# Reading a nanobody interface with a DUF4258 protein

The target, a DUF4258 domain-containing protein from Hyphomicrobiales: MTPAKGAAFHFTNHALAMMAERSIAREWVERTLLEPEHVEPDPRHAAVLRAFRPLPERDGRVLRVVYRHVDTHFHVITMFLDRGRSK

The starting binder, a nanobody (VHH): QVQLVESGGGLVQAGDSLRLSCAASGRTDLIQDVAWFRQAPGKEREFVAAIRWIGGTTYYADSVRGRFTISKDNAKNTVNLRMNSLKSEDTAIYYCAARSSANAAKARNPEGYKYWGQGTQVTVSS

A model of the two together, with the target as the first chain:
């Protein structure tokens, strides 16, 4: 069992609803935050970050996770699967 | 965006220990990894060690495993490299570097790193 459970994640009610609506597994979100292909600031809110990772489970579609740090915690705001996005 | 400043280099004898520090400032929330690279005269910059910014997972070049320890001081946004049992072949300019990607294929390649310090000289005499 990896220490990935020791990393602290908080999901907003909105994020949980989007995961259910879009069939996005929690494990995919956590993996994207822990091992992103790329991280950049959100263009509208500088303290908000966007992490990107292709998902092999979804044929390489890129998961974008919108989050912020609170202390050592990842606070997950929302997420999207980007269509046709390539590296 | 991200500024990195190394310190702690110097002249030491073979067998001695030395501690390098890398202070990160600016947009440190973009950092995924911090690594140390080194460059000896006439050689290419080579990977030494890296640490994941969140969670603290570490990895090392084979040539330094067991002798060097990389660590992060979260309160100071500082990454340290403790170098024990130094050898003359450890003589180099040591660079701190940071990246905003966790892509493993580029983790040990200088081209995978966007932000660089100015370097600090370590000289190990016999």
């Amino acid at each position: 069992m990896t220490p990935a459970k020791g990393a602290a994640f908080h999901f907003t009610n909105h994020a949980l609803a989007m995961m259910a609506e879009r069939s996005i597994a929690r494990e995919w979100v956590e993996r994207t935050l822990l091992e992103p292909e790329h991280v950049e600031p959100d263009p509208r809110h500088a303290a908000v970050l966007r992490a990107f990772r292709p998902l092999p489970e979804r044929d390489g579609r890129v998961l974008r996770v919108v989050y912020r740090h609170v202390d050592t915690h990842f606070h997950v705001i929302t997420m999207f699967l980007d269509r046709g996005r390539s590296k | 965006q991200v500024q990195l400043v190394e310190s702690g280099g110097g002249l030491v004898q073979a067998g001695d220990s030395l501690r390098l520090s890398c202070a990160a400032s600016g947009r440190t929330d973009l950092i995924q990894d911090v690594a140390w690279f080194r460059q000896a005269p006439g050689k290419e910059r080579e990977f030494v060690a890296a640490i994941r910014w969140i969670g603290g997972t570490t990895y090392y070049a084979d040539s330094v495993r067991g002798r060097f320890t990389i660590s992060k001081d979260n309160a100071k946004n500082t990454v340290n490299l403790r170098m024990n049992s130094l050898k003359s072949e450890d003589t180099a300019i040591y660079y701190c570097a940071a990246r905003s990607s966790a892509n493993a294929a580029k983790a040990r390649n200088p081209e995978g790193y966007k932000y660089w310090g100015q370097g600090t000289q370590v000289t190990v005499s016999s």

The site centres on target residues Leu33 to Pro41, which run from the end of a helix through a short loop into a strand, with Ala46, Leu49 and Phe74 nearby. The nanobody meets it with all three of its complementarity-determining loops, CDR1, CDR2 and CDR3. Numbering is sequential along each chain and follows no antibody scheme.

All complexes here are modelled, and every binding outcome is a prediction drawn from them, not a measurement. Each mutation is made in the binder, and each mutant is compared with the parent sequence, meaning the best design up to that point.

## The strand around target Val39 and its flanks

Problem. Ser100 in CDR3 forms a backbone-to-backbone hydrogen bond with target Val39. How would you characterise the impact of S100G on the bound state?

Solution. The bound state is predicted to be destabilised, and the mutant has no reliable modelled pose. Glycine can make the same backbone bond, but its flexibility probably makes the loop harder to hold against the strand.

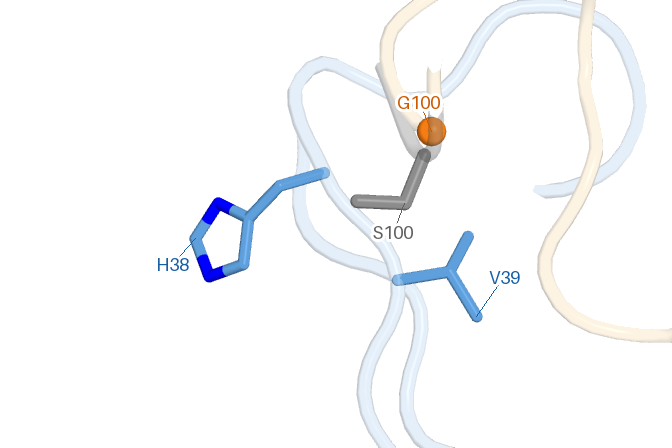
S100G near target His38 and Val39, with the old side chain in gray, the new one in orange and target residues in blue. Throughout, dashed lines are the polar contacts of just the one model drawn; some don't hold up in repeat predictions, and the text doesn't count them.

Problem. Arg27 in CDR1 rests against target Pro41 and hydrogen-bonds to the backbone of target Ala46. Is R27S harmful or helpful?

Solution. Harmful, according to the prediction. No convincing placement of the binder emerges, so the cause is uncertain. A small polar side chain may support this part of CDR1 less well than a bulkier one.

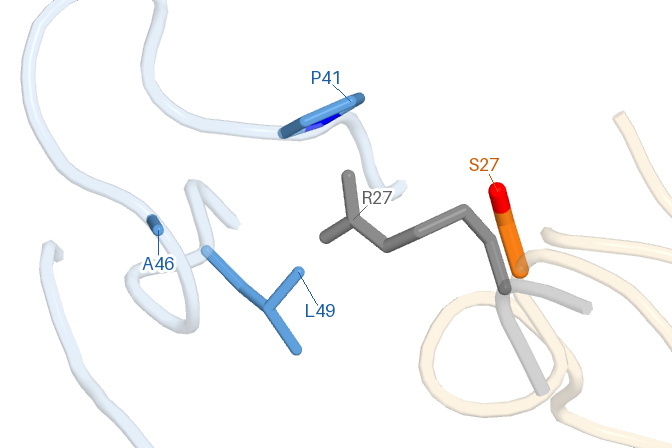
R27S beside target Pro41, Ala46 and Leu49.

Problem. Ser100 pairs with target Val39 through its backbone. True or false: the S100R mutant would outperform the parent sequence in binding the target.

Solution. False, the two are predicted to be about level. Arg100 keeps the pairing and adds hydrogen bonds to target His38 and the Val39 backbone. The cost of immobilising such a long side chain may cancel what these bonds provide.

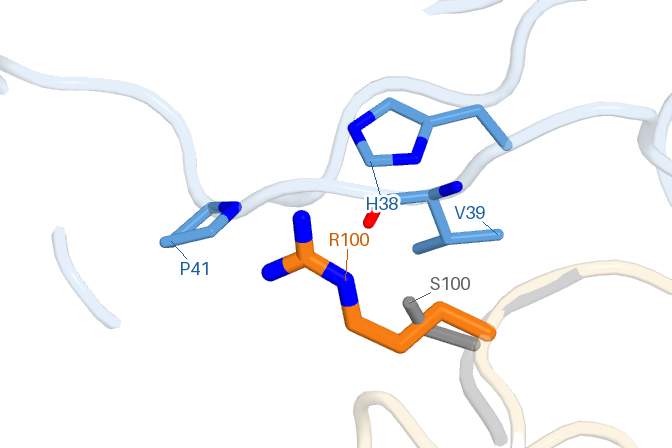
S100R beside target His38, Val39 and Pro41.

Problem. Arg52 in CDR2 hydrogen-bonds to the backbone of target Leu34. How would you characterise the impact of R52G on the bound state?

Solution. The modelled bound state is destabilised, with the binder's position left in doubt. Glycine cannot reach the target backbone, and it removes a positive charge near an acidic stretch of the target. Either loss could matter.

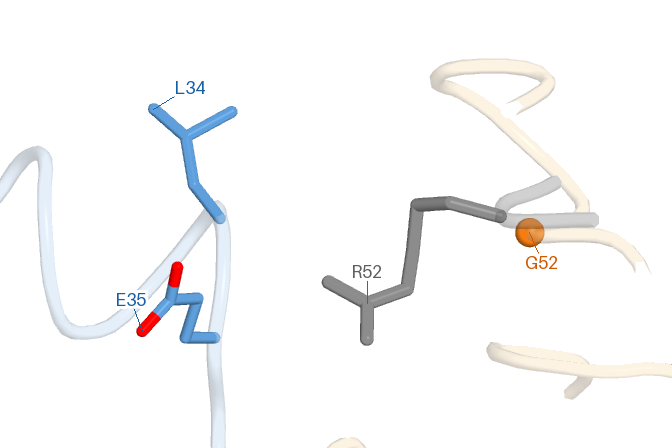
R52G beside target Leu34 and Glu35.

## CDR3 along target Glu35 to Val39

Problem. Ala102 lies against target Glu35 and Pro36, and its backbone hydrogen-bonds to that of Pro36. Is A102I harmful or helpful?

Solution. Harmful, the modelling suggests, and it yields no dependable complex. A backbone bond demands a close approach, which probably leaves too little room for isoleucine.

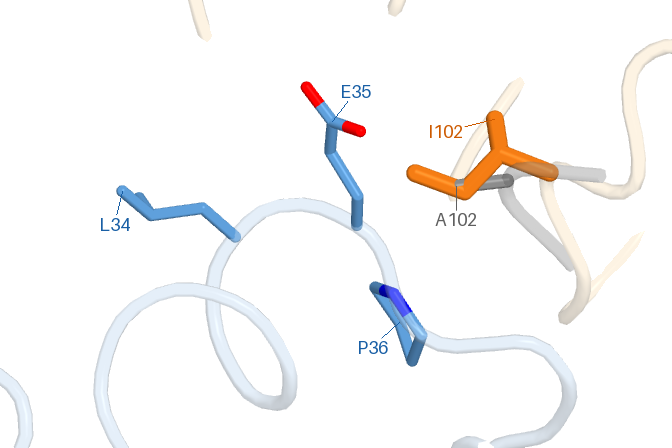
A102I beside target Leu34, Glu35 and Pro36.

Problem. Leucine branches one carbon farther from the backbone than isoleucine. With Ala102 again starting against target Glu35 and Pro36, true or false: the A102L mutant would outperform the parent sequence.

Solution. False, it is expected to underperform. This mutant also lacks a well-defined pose. Two differently shaped side chains fare alike, which points to size as the obstacle.

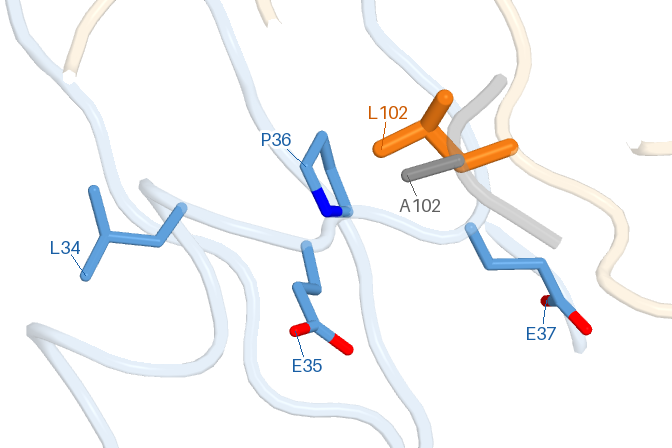
A102L beside target Leu34, Glu35, Pro36 and Glu37.

Problem. Ser100 still has its backbone bond to target Val39. How would you characterise the impact of S100N on the bound state?

Solution. The bound state is predicted to be stabilised, and S100N joins the parent sequence. Asn100 preserves the pairing and makes a further hydrogen bond to the Val39 backbone. Arginine does so too without a gain, so the advantage may lie in making that bond with a short side chain that has little freedom to lose.

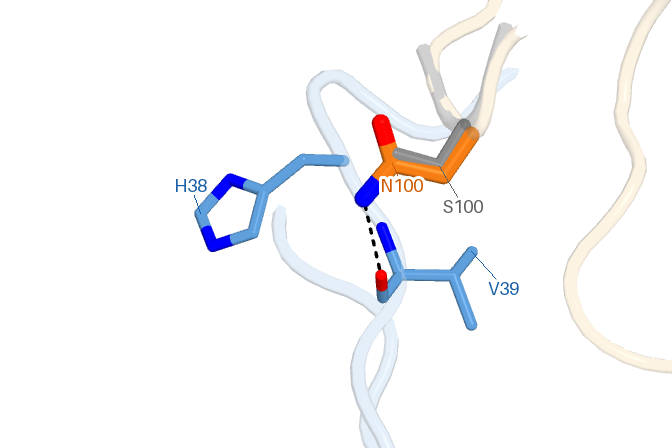
S100N beside target His38 and Val39.

## CDR1 and CDR3 around the same strand

Problem. Asp33 in the binder's CDR1 has no persistent contact with the target. Is D33T harmful or helpful?

Solution. Helpful, by prediction, and the mutation is carried forward. Thr33 makes no lasting contact either, while binder Leu30 loses touch with target Val39 and binder Ile54 with target Phe74. The contacts do not explain the gain. Removing a negative charge may suit a site rich in glutamates, or the loop may be better supported.

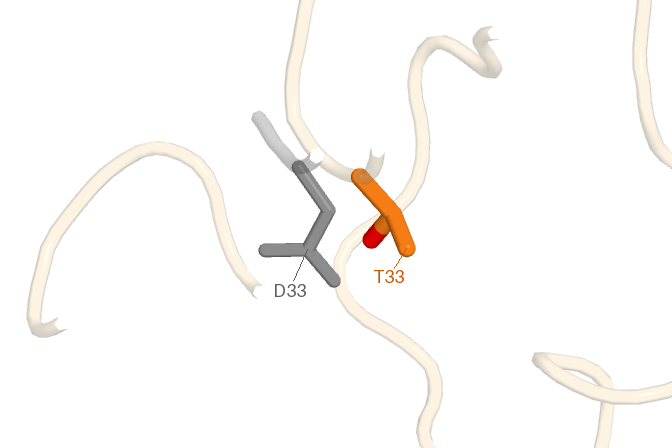
D33T, with no target residue close enough to be drawn.

Problem. Leu30 in CDR1 sits against target Glu40 and Pro41. True or false: the L30G mutant would outperform the parent sequence.

Solution. False, its predicted binding is far weaker. Gly30 only grazes target Val39 and Leu49. Leucine's nonpolar bulk probably covers the proline ring and the carbon stem of the glutamate, and glycine gives up that cover while loosening the loop.

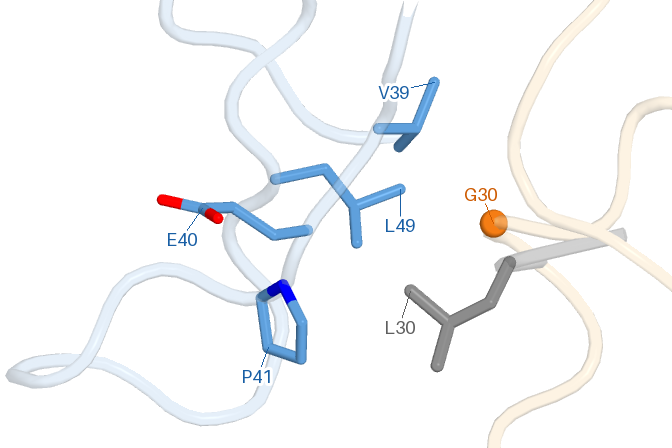
L30G beside target Val39, Glu40, Pro41 and Leu49.

Problem. Ser101 in CDR3 hydrogen-bonds to the backbone of target Glu37. How would you characterise the impact of S101Y on the bound state?

Solution. The bound state is strongly destabilised in the prediction, and no trustworthy pose is found. Tyrosine also has a hydroxyl, but carries it beyond a large ring that probably cannot fit where serine approaches the strand.

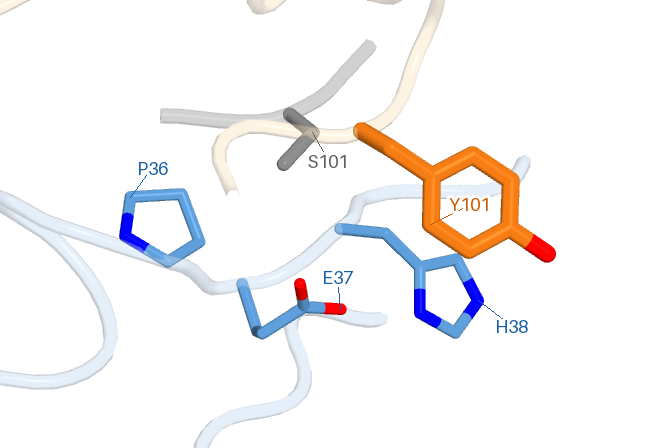
S101Y beside target Pro36, Glu37 and His38.

## The target's helix end and the loops facing it

Problem. Gly55 in CDR2 makes no regular contact with the target. Is G55L harmful or helpful?

Solution. Helpful, the models indicate, so the parent sequence takes on G55L. Leu55 settles against target Leu34 and Glu35, and binder Arg52 now lies along Glu35 and forms a salt bridge with it. The gain plausibly comes from both the new nonpolar contact and the charge pair.

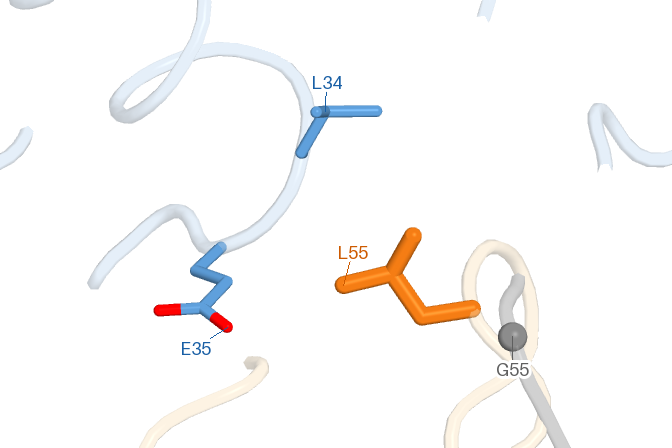
G55L beside target Leu34 and Glu35.

Problem. Val34 of the binder, in CDR1, has no stable contact with the target. True or false: the V34T mutant would outperform the parent sequence.

Solution. True, it is predicted to outperform it, and V34T is kept. Thr34 likewise stays clear of the target, so the contacts offer no explanation. Threonine retains valine's branched shape while adding a hydroxyl, which might act within the nanobody itself.

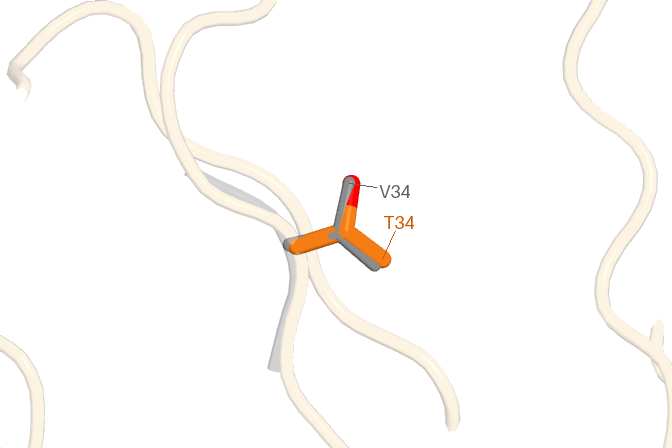
V34T, with no target residue near enough to be shown.

Problem. Asn103 in CDR3 touches target Glu37 and hydrogen-bonds to it. How would you characterise the impact of N103R on the bound state?

Solution. The computed bound state is essentially unaltered, and Asn103 stays. Arg103 forms a salt bridge with Glu37 and spreads across target Glu35, Pro36 and Arg53. However, it brings its positive charge close to that of Arg53, and binder Leu55 loses contact with Glu35. These gains and costs seem to balance.

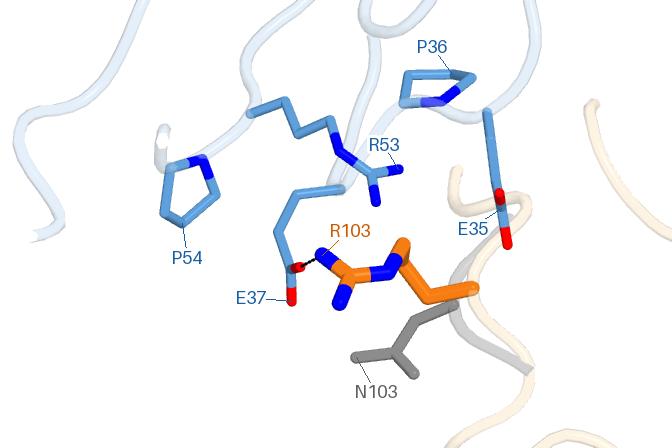
N103R beside target Glu35, Pro36, Glu37, Arg53 and Pro54.

Problem. In the current parent sequence, Ile54 in CDR2 nestles against target Leu34 and Phe74. Is I54L harmful or helpful?

Solution. Harmful, going by the prediction. Leu54 touches the same residues, so the contacts alone do not account for the loss. Isoleucine's branching may fit this hydrophobic patch more closely or hold the loop in a better shape.

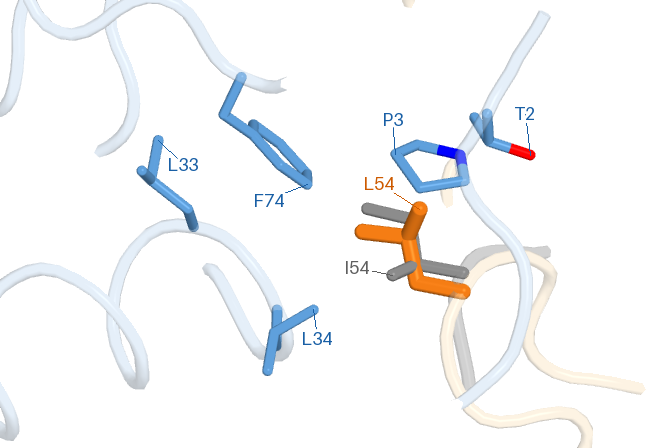
I54L beside target Thr2, Pro3, Leu33, Leu34 and Phe74.

## From target Pro36 to Ala46

Problem. Ser101 retains its hydrogen bond to the target Glu37 backbone. True or false: the S101L mutant would outperform the parent sequence.

Solution. False, it is expected to underperform by a wide margin. Leu101 touches target His38, but serine's bond is gone. Binder Ala102 loses its contact with target Glu35 and its backbone bond to Pro36, and binder Asn103 loses its bond to Glu37. Binder Arg52 regains a bond to the target Leu34 backbone, apparently too little to compensate. The larger side chain seems to lever CDR3 away from the target.

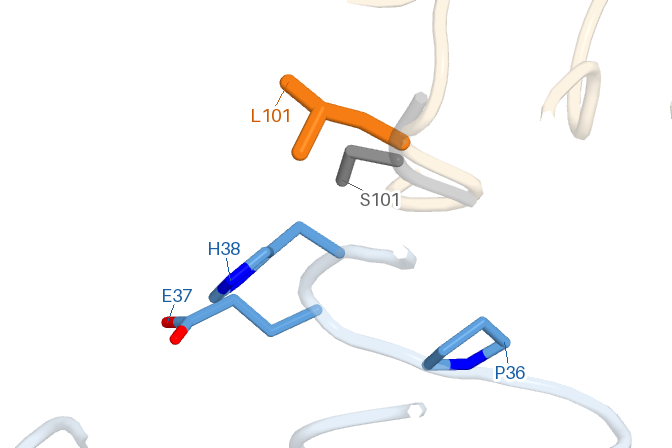
S101L beside target Pro36, Glu37 and His38.

Problem. At this stage Arg27 contacts the target only by hydrogen-bonding to the Ala46 backbone. How would you characterise the impact of R27L on the bound state?

Solution. The bound state is predicted to be about the same, so Arg27 remains. Leu27 has no consistent target contact, but binder Asp29 now meets target His69 and binder Leu30 meets target Val39. The Ala46 bond therefore looks dispensable. Leucine may provide bulk that serine lacks, although the two are tested in different parent sequences.

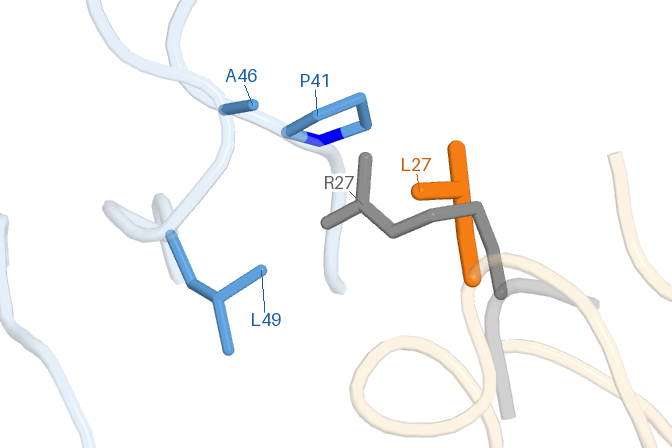
R27L beside target Pro41, Ala46 and Leu49.

Problem. Histidine, like serine, can form hydrogen bonds, and Ser101 makes one to the target Glu37 backbone. Is S101H harmful or helpful?

Solution. Very harmful, as modelled. His101 leans against target Glu37 and His38 without reproducing the bond, and binder Asn103 loses its hold on Glu37 altogether. Tyrosine, leucine and histidine differ in chemistry but all exceed serine in size, so crowding is the likeliest shared cause.

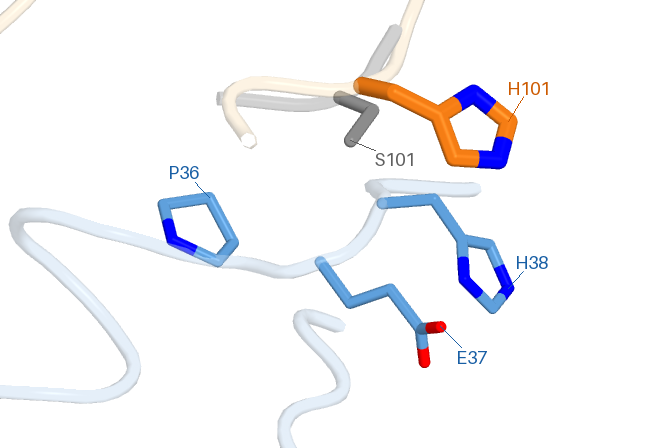
S101H beside target Pro36, Glu37 and His38.

Problem. Gln32 in CDR1 lies against target Pro36 and Val39. True or false: the Q32W mutant would outperform the parent sequence.

Solution. False, it is predicted to underperform. Trp32 keeps those contacts and also reaches target Leu33 and Phe74. Binder Leu55 picks up target Ala4, and binder Ser101 bonds to the target Pro36 backbone. These additions do not explain the loss, though the rigid ring may shift the binder into a less favorable fit.

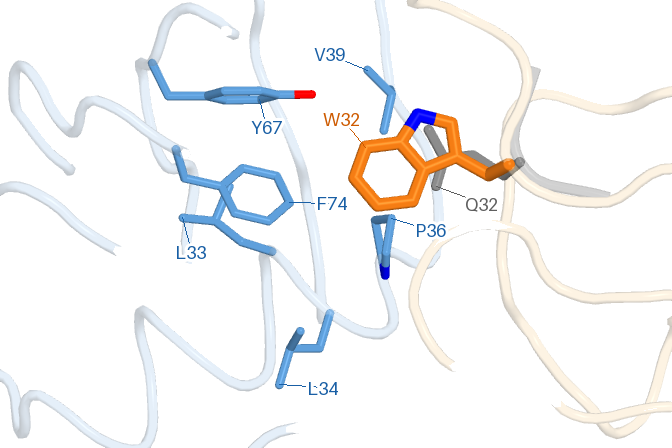
Q32W beside target Leu33, Leu34, Pro36, Val39, Tyr67 and Phe74.

## The whole interface

The best design carries S100N + D33T + G55L + V34T. It is predicted to bind far better than the starting nanobody, and its interface is modelled with confidence.

Its sequence: QVQLVESGGGLVQAGDSLRLSCAASGRTDLIQTTAWFRQAPGKEREFVAAIRWILGTTYYADSVRGRFTISKDNAKNTVNLRMNSLKSEDTAIYYCAARNSANAAKARNPEGYKYWGQGTQVTVSS

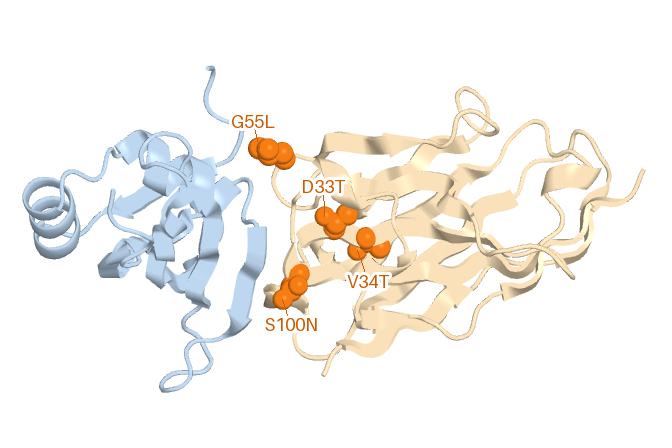
The final complex, with the target in pale blue, the binder in pale orange and the side chains that differ from the start as orange spheres.

## What this target wants from a binder

The predictions favor a CDR3 that runs close along the target's backbone from Pro36 to Val39. That calls for a compact hydrogen-bonding side chain at binder position 100, with asparagine the best tested, followed by a small serine at 101 and alanine at 102. Asn103 engages target Glu37, and arginine there offers no predicted advantage.

On either side, the models favor nonpolar side chains: binder Leu30 over target Glu40 and Pro41, Ile54 against target Leu34 and Phe74, and Leu55 against target Leu34 and Glu35. Binder Arg52 supplies a positive partner for Glu35. Threonines at binder positions 33 and 34 are also favored, although neither makes steady contact with the target.

The predictions argue most strongly against bulk at binder position 101 and glycine at 30. They also disfavor large side chains at 102, glycine at 52 or 100, serine at 27, leucine at 54 and tryptophan at 32. Extra contacts alone do not ensure better predicted binding, and this target appears to reward them only when the close fit along its backbone is preserved.